A binder at this site on the Trichophyton IgE-binding protein has to cover exposed aromatic rings while accommodating the acidic and basic side chains scattered around them, on a surface built from strands and loops.

Target sequence: MRVMKKNPSREEYLQAYQSRFWVGGEPSTSCPDKSCSEIKETVLNGGKMDSLSVGVDGGQLIYLDADGALRYTSPSDPGMPPGSYMANLNYAYDWVFVPNQPGTWWWACPNPGLRKDYYQIFAPFSNITVPGIEDLSKSCYRADVAGFEYTGPLPATYVYN

Starting 80-residue minibinder: HNYDDIYKEVARELKKLLPLEEQKKIARLIIQVRQVVESEEQRKKAYKLFKELQRIVKENNLTPKQIVELMEKLIEKYFG

In silico complex, binder last:
């Protein structure tokens, strides 16, 4: 999955990290034994695009929390917070990954309370709030997320951390 | 019946014709169009762009490189 800033002078990888999605860098993955590999890509299952391609028991579901953050479940964060719902993240187009809401793009916003070096992905809900951000249009940028066929082994990894 | 439907048609058709590297280039160009379309007038331009792309690709035996170049030219034509 790739993230493209509005006025795209560059593109970045989508990073699954600590139950959230970030722009750029490499996803955090773990393999408990030599039967799987560390990968540098965030890979979603085909179809509904509502889960990550993983071998861990129970899988890893992708959802939107009450604040609009794009998140995923994991062994260390297995539940969805109150007010969360499964993002029915449809391919609006074969290559473009969009939220299931009006507004067909994502906010990429800083969240320095969690990480200093990466922007976080949020759905463009009218009621979105980001800690420390008073004006989303001033501190955040619009991003589009593109997905391309993954041709490696399935599942792609054991777990995204 | 709207420009969202034409995007899906064009993407599906080009996915069958293009190797992965050219698919990435076309997706970037589609995203460029998405990022400039904010008004109904621009939506109509985007629809015409994709209809013309679809027609030319269907009527000609274009290489993957030529399809990418065609889309670049059409973006300049409609949104220059």
């Amino acid at each position: 999955m790739r993230v493209m800033k509005k006025n795209p002078s560059r593109e970045e990888y989508l990073q699954a990290y600590q139950s959230r999605f970030w722009v750029g860098g490499e996803p955090s993955t773990s393999c408990p034994d030599k039967s799987c590999s560390e990968i540098k890509e965030t890979v979603l299952n085909g179809g509904k695009m509502d889960s990550l391609s993983v071998g861990v028991d129970g899988g890893q579901l992708i959802y939107l929390d009450a604040d609009g953050a794009l998140r995923y479940t994991s062994p260390s964060d297995p539940g969805m917070p109150p007010g969360s719902y499964m993002a029915n993240l449809n391919y609006a187009y074969d290559w473009v990954f969009v939220p299931n809401q009006p507004g067909t793009w994502w906010w990429a916003c800083p969240n320095p309370g969690l990480r200093k070096d990466y922007y976080q992905i949020f759905a463009p809900f009218s009621n979105i709030t980001v800690p420390g951000i008073e004006d989303l249009s001033k501190s955040c940028y619009r991003a589009d997320v593109a997905g391309f066929e993954y041709t490696g082994p399935l599942p792609a990894t054991y777990v995204y951390n | 019946h709207n420009y969202d439907d034409i995007y899906k048609e064009v993407a599906r058709e080009l996915k069958k014709l293009l190797p992965l590297e050219e698919q990435k280039k076309i997706a970037r160009l589609i995203i460029q169009v998405r990022q400039v379309v904010e008004s109904e007038e621009q939506r109509k331009k985007a629809y015409k762009l994709f209809k013309e792309l679809q027609r030319i690709v269907k009527e000609n035996n274009l290489t993957p490189k030529q399809i990418v170049e065609l889309m670049e030219k059409l973006i300049e034509k409609y949104f220059g």

All structures and binding effects described here are computed, and however plausible, none has been measured. Each variant is compared with the template, the best design up to that point, and mutations are always in the binder.

A11R replaces a small helix 1 residue that rests against target W95. For this variant, we'd expect weaker binding than the template's. No reliable binding pose emerges, perhaps because arginine is too large for the space beside the ring.

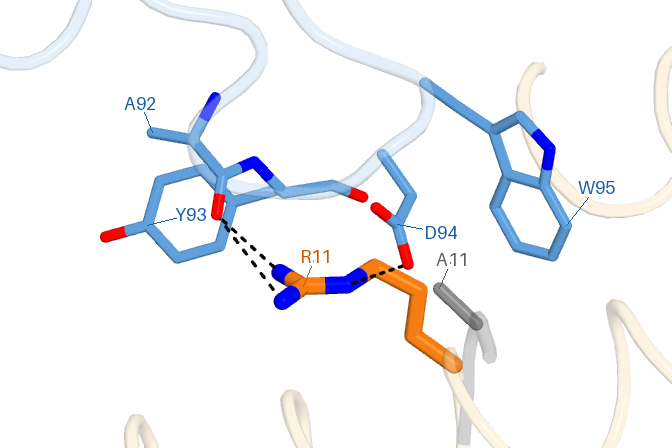
A11R is shown near target Y93, D94 and W95, with the old side chain gray, the new one orange and target residues blue. These views use one predicted model apiece and draw its polar contacts as dashes; only those that persist from model to model count as bonds in the text.

E38T alters a loop residue that forms a salt bridge with target K6. The predicted interaction is essentially unaffected. Threonine cannot supply the charge, so the bridge may be dispensable, although the variant's pose is uncertain.

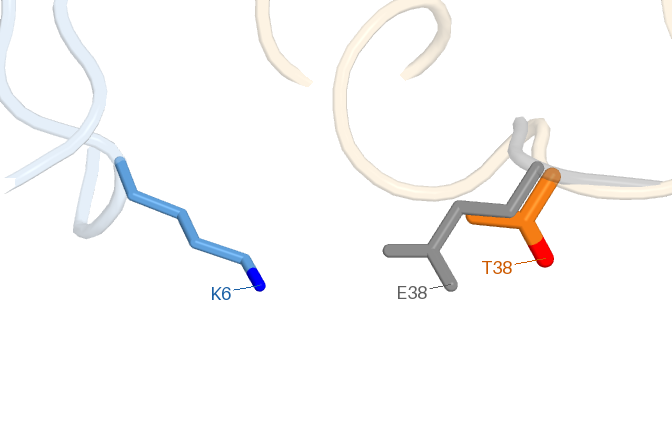
E38T is shown with target K6.

In helix 2, R34V replaces an arginine that lies against target V96, hydrogen-bonds to the T104 backbone and pairs with D144, despite the nearby positive charge of R142. The predicted effect on binding is an impairment. The pose is unresolved, but valine presumably lacks the reach and charge for those polar contacts.

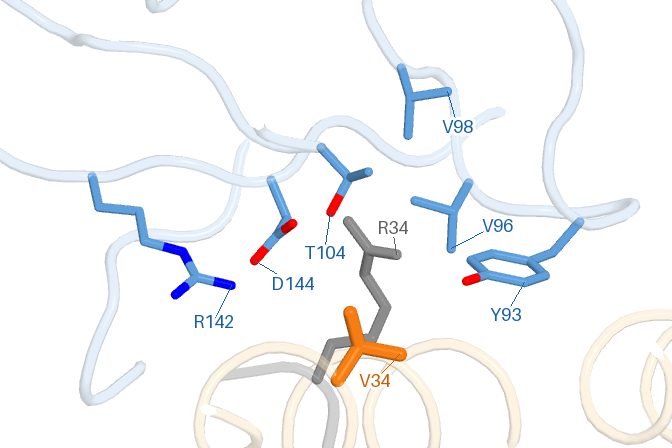
R34V is laid onto the template's pose near target V96, T104, R142 and D144.

Y7R changes a helix 1 tyrosine that has no stable contact with the target. Here we'd expect stronger binding than the template's. R7 forms a salt bridge with target D94, while binder K15 gains a hydrogen bond to Y91 and binder I30 settles against D94. The new charge pair likely secures helix 1, and this variant becomes the template.

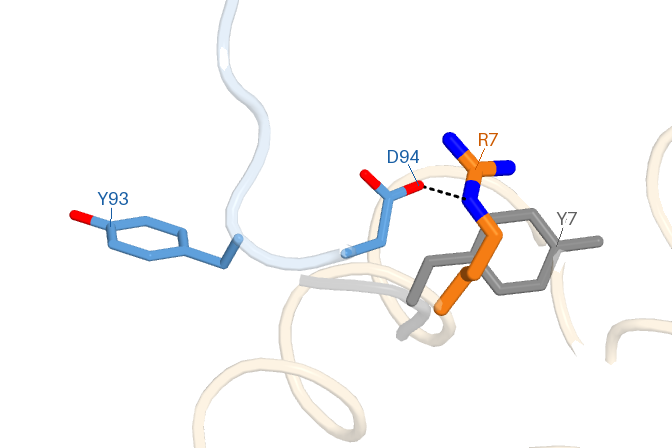
Y7R is shown with target Y93 and D94.

K15F+Q23F+E38D alters two residues that flank target W95, along with the partner of target K6. Binder K15 also hydrogen-bonds to Y91 and the Y93 backbone, and binder Q23 to W95 itself. The modelled interaction suffers greatly, and no dependable pose is found. Phenylalanine cannot make those hydrogen bonds, though the three mutations' effects cannot be separated.

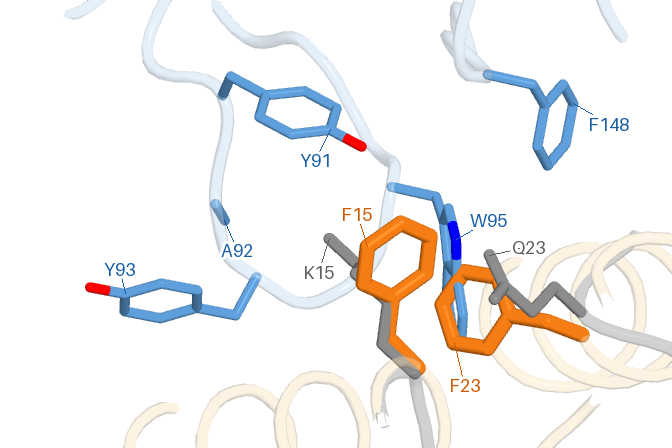
K15F and Q23F are laid onto the template's pose near target Y91, Y93 and W95.

In K8Q+R12K+A27G, the outgoing K8 lies against target A92, R12 grazes Y93, and A27 contacts W95 and F148. The predicted result is improved binding. Q8 hydrogen-bonds to the target's D94 side chain and the backbone of Y93 and D94, K12 rests on Y93, and G27 only brushes its aromatic neighbors. Binder A11 shifts from W95 toward Y93, binder L20 and R28 pack against E149 and E11 respectively, and binder K15 loses its bond to Y91. The glutamine's bonds are a plausible source of the gain, but no mutation is tested alone. All three enter the template.

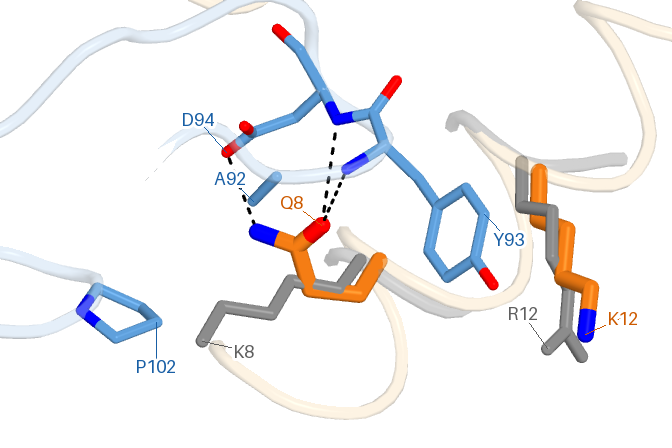
K8Q and R12K are shown with target A92, Y93 and D94.

A11M+K24W+E38D changes residues that contact target Y93 and D94, F148, and K6, respectively. We'd expect far weaker binding than the template's. With no trustworthy pose, crowding by methionine or tryptophan is only a possibility, and the shorter acid may also contribute.

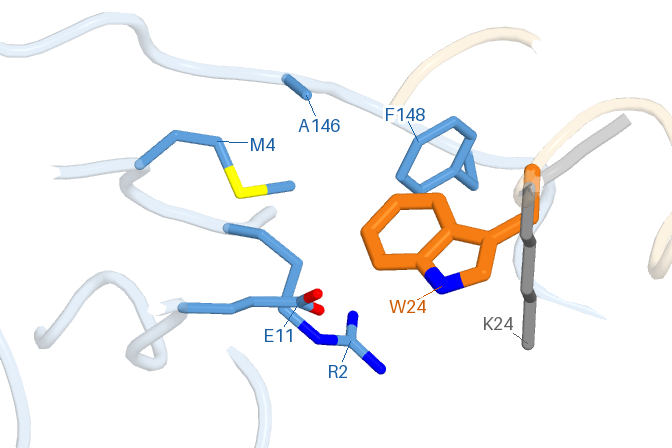
K24W is laid onto the template's pose near target R2, A146 and F148.

K15R exchanges a lysine that lies on target W95 and hydrogen-bonds to the Y93 backbone. The predicted interaction benefits. R15 keeps both contacts, adds hydrogen bonds to target Y91 and the A92 backbone, and packs against Y93. Its broad, flat guanidinium group can donate in several directions, which probably suits this aromatic stretch. The template now carries R15.

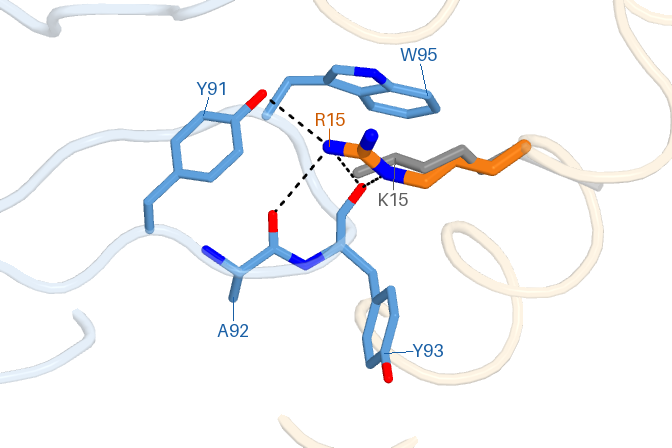
K15R is shown with target Y91, A92, Y93 and W95.

Q8E+R15A+I26L replaces the binder's main hydrogen-bond donors to the target's Y91–D94 stretch, plus an isoleucine on W95. A large impairment of binding is predicted. The pose is uncertain and the blame cannot be divided, but glutamate would bring negative charge to target D94, and alanine cannot reproduce the arginine's bonds.

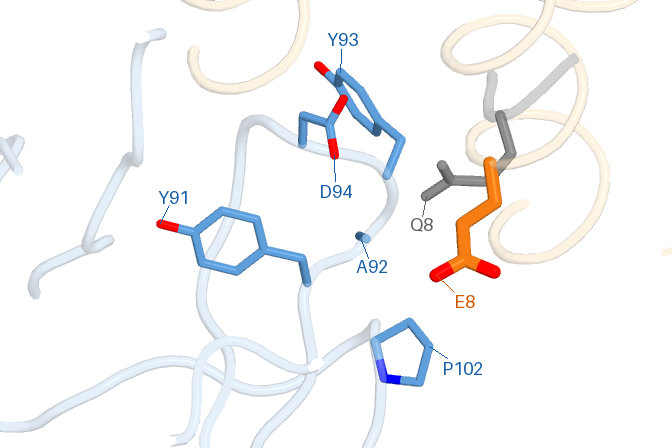
Q8E is shown near target A92, Y93 and D94.

In A11G+R15K+E38L, the outgoing alanine nestles against target Y93, D94 and W95, the arginine bonds along Y91–Y93, and the glutamate pairs with K6. We'd expect binding to fall far below the template's. G11 scarcely reaches the rings, K15 retains only its packing on W95, and L38 grazes target R142. Binder Q8 also loses part of its hold on D94. Helix 1 appears to loosen, although only the return to lysine has independent evidence against it.

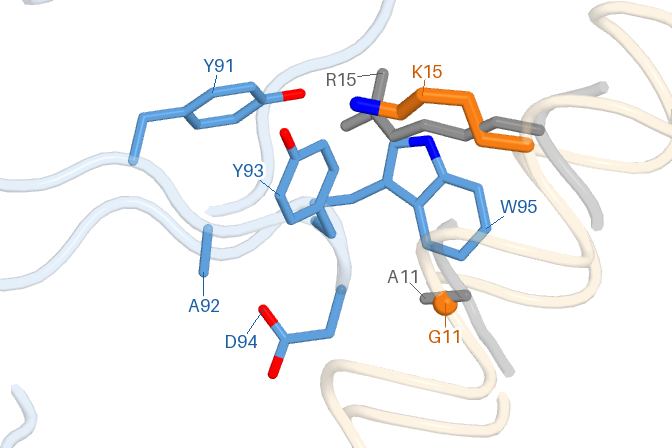
R15K and A11G are shown with target Y91, Y93, D94 and W95.

R7Y restores the original tyrosine in place of the arginine paired with target D94. The computed interaction suffers badly, and no pose can be assigned with confidence. Together with Y7R, this suggests that the salt bridge remains important after the other template changes.

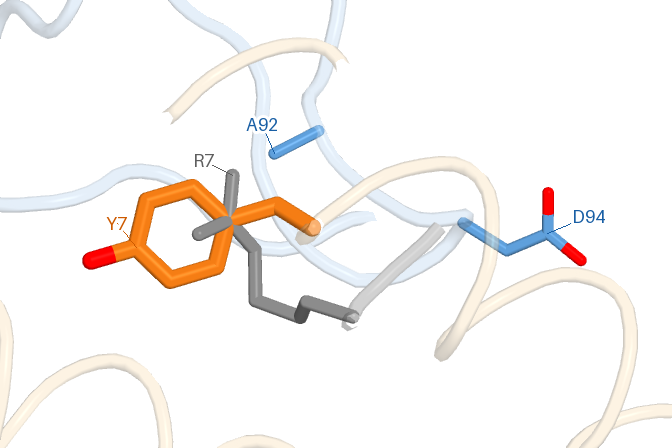
R7Y is shown near target A92 and D94.

R15F+R28I+Q35E changes the arginine along target Y91–W95, a second arginine that lies on M4 and pairs with E11, and a glutamine that contacts K6 and hydrogen-bonds to D144. The expected effect is a severe loss of binding. No reliable pose is available, and any of the three could be responsible, since each removes a side-chain hydrogen-bond donor.

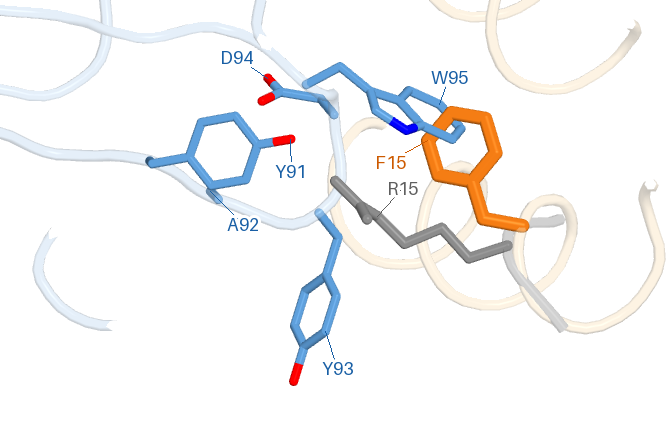
R15F is laid onto the template's pose near target Y91, Y93 and W95.

K12W replaces a lysine resting on target Y93. We'd expect this variant to bind more weakly than the template. Tryptophan also rests on Y93, so the contacts do not explain the decline.

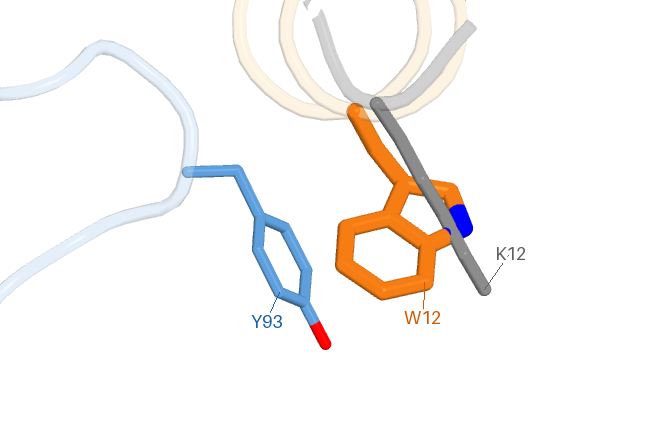
K12W is shown with target Y93.

I30R alters a helix 2 residue packed against target D94 and W95. The predicted interaction suffers greatly, leaving the pose undetermined. Despite the neighboring acid, a long, charged side chain probably fits poorly where isoleucine covers the tryptophan.

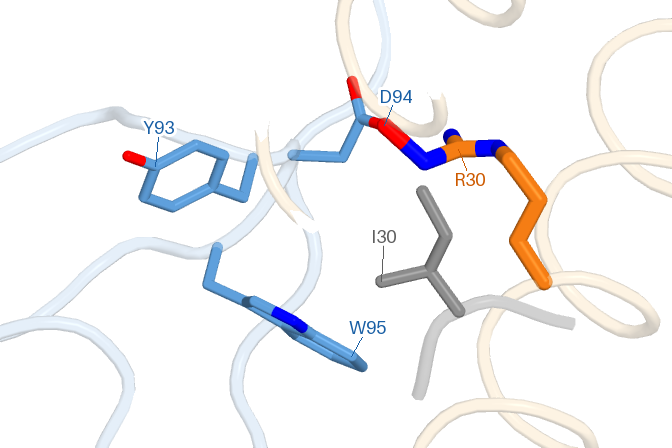
I30R is shown near target Y93, D94 and W95.

R15S changes only the arginine that bonds to target Y91 and the A92 and Y93 backbone. A large impairment of binding is expected. The model yields no dependable pose, and serine, though polar, is presumably too short to reach those partners or cover W95.

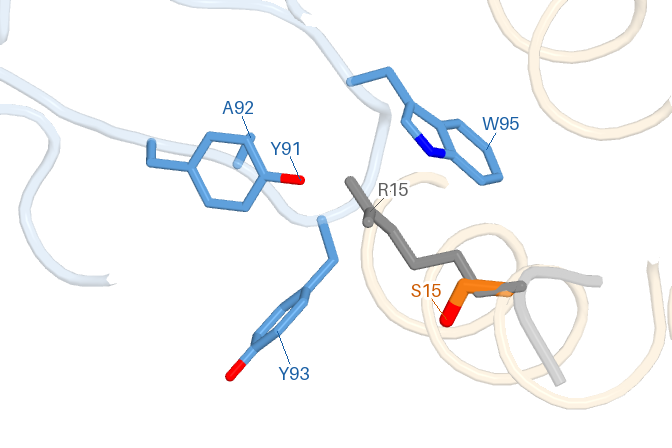
R15S is shown near target Y91, A92, Y93 and W95.

Q35E, now alone, replaces the glutamine that contacts target K6 and hydrogen-bonds to D144. We'd expect much weaker binding than the template's. The pose is uncertain, but the near-identical shape points to chemistry: a donor to D144 becomes a negative charge likely to repel it.

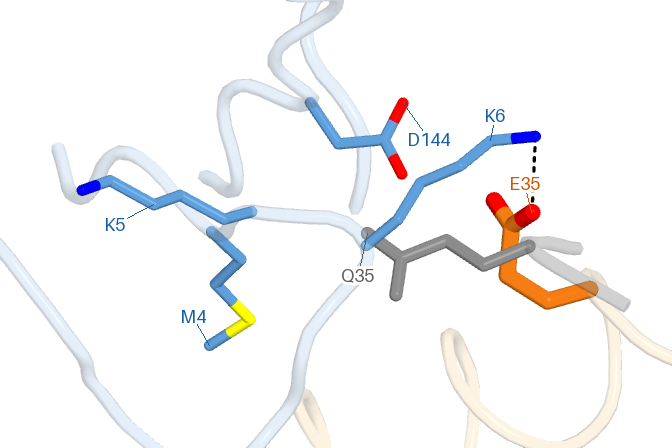
Q35E is shown near target K5, K6 and D144.

R15Y puts an aromatic ring in place of the arginine lying on target Y93 and W95. The modelled interaction suffers heavily, with no convincing pose. Bulk and a hydroxyl group apparently cannot substitute for a flexible, positively charged donor.

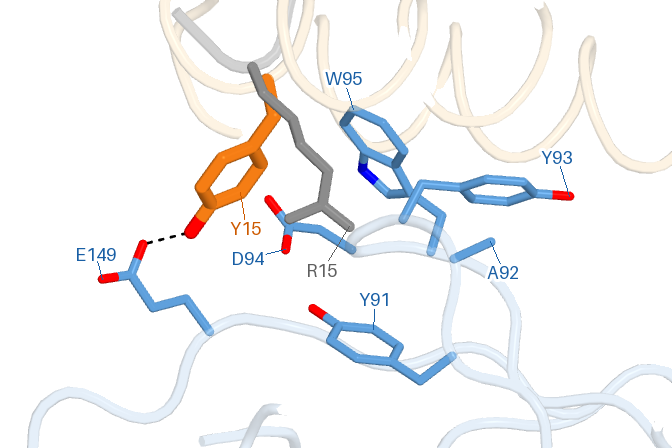
R15Y is shown near target Y91, Y93 and W95.

Q8Y replaces the glutamine bonded to target D94 and the adjoining backbone. The computed outcome is a large impairment of binding. Y8 packs against target A92 and D94 without those hydrogen bonds, and binder R15 loses its bond to the A92 backbone. Packing alone seems a poor exchange for the polar network.

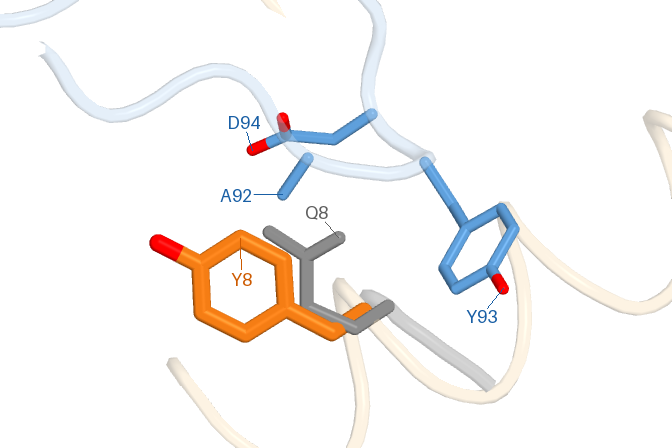
Q8Y is shown with target A92, Y93 and D94.

The best design overall carries Y7R+K8Q+R12K+K15R+A27G. It is predicted to bind far better than the starting design, with a confidently modelled interface.

Final sequence: HNYDDIRQEVAKELRKLLPLEEQKKIGRLIIQVRQVVESEEQRKKAYKLFKELQRIVKENNLTPKQIVELMEKLIEKYFG

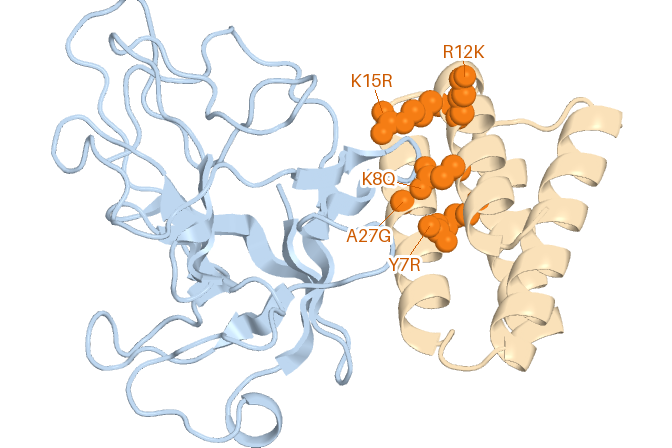
The final complex is shown with the target pale blue, the binder pale orange and the side chains that differ from the start as orange spheres.

The predictions favor a binder that meets the target's Y91–W95 stretch with well-placed hydrogen-bond donors from helix 1: arginine at binder position 7 for D94, glutamine at 8 for D94 and the nearby backbone, and arginine at 15 for Y91, the backbone and the aromatic rings. Around target W95, they favor compact nonpolar packing from binder A11 and I30. Binder Q23 and I26 also line that ring, though neither is tested alone. Further along helix 2, binder R34 and Q35 supply a positive charge and a neutral donor to target D144, while the acid at binder position 38 appears less important.

The predictions disfavor aromatic replacements at binder positions 7, 8, 12 and 15, arginine at 11 or 30, short side chains at 15 or 34, and an acid at 35.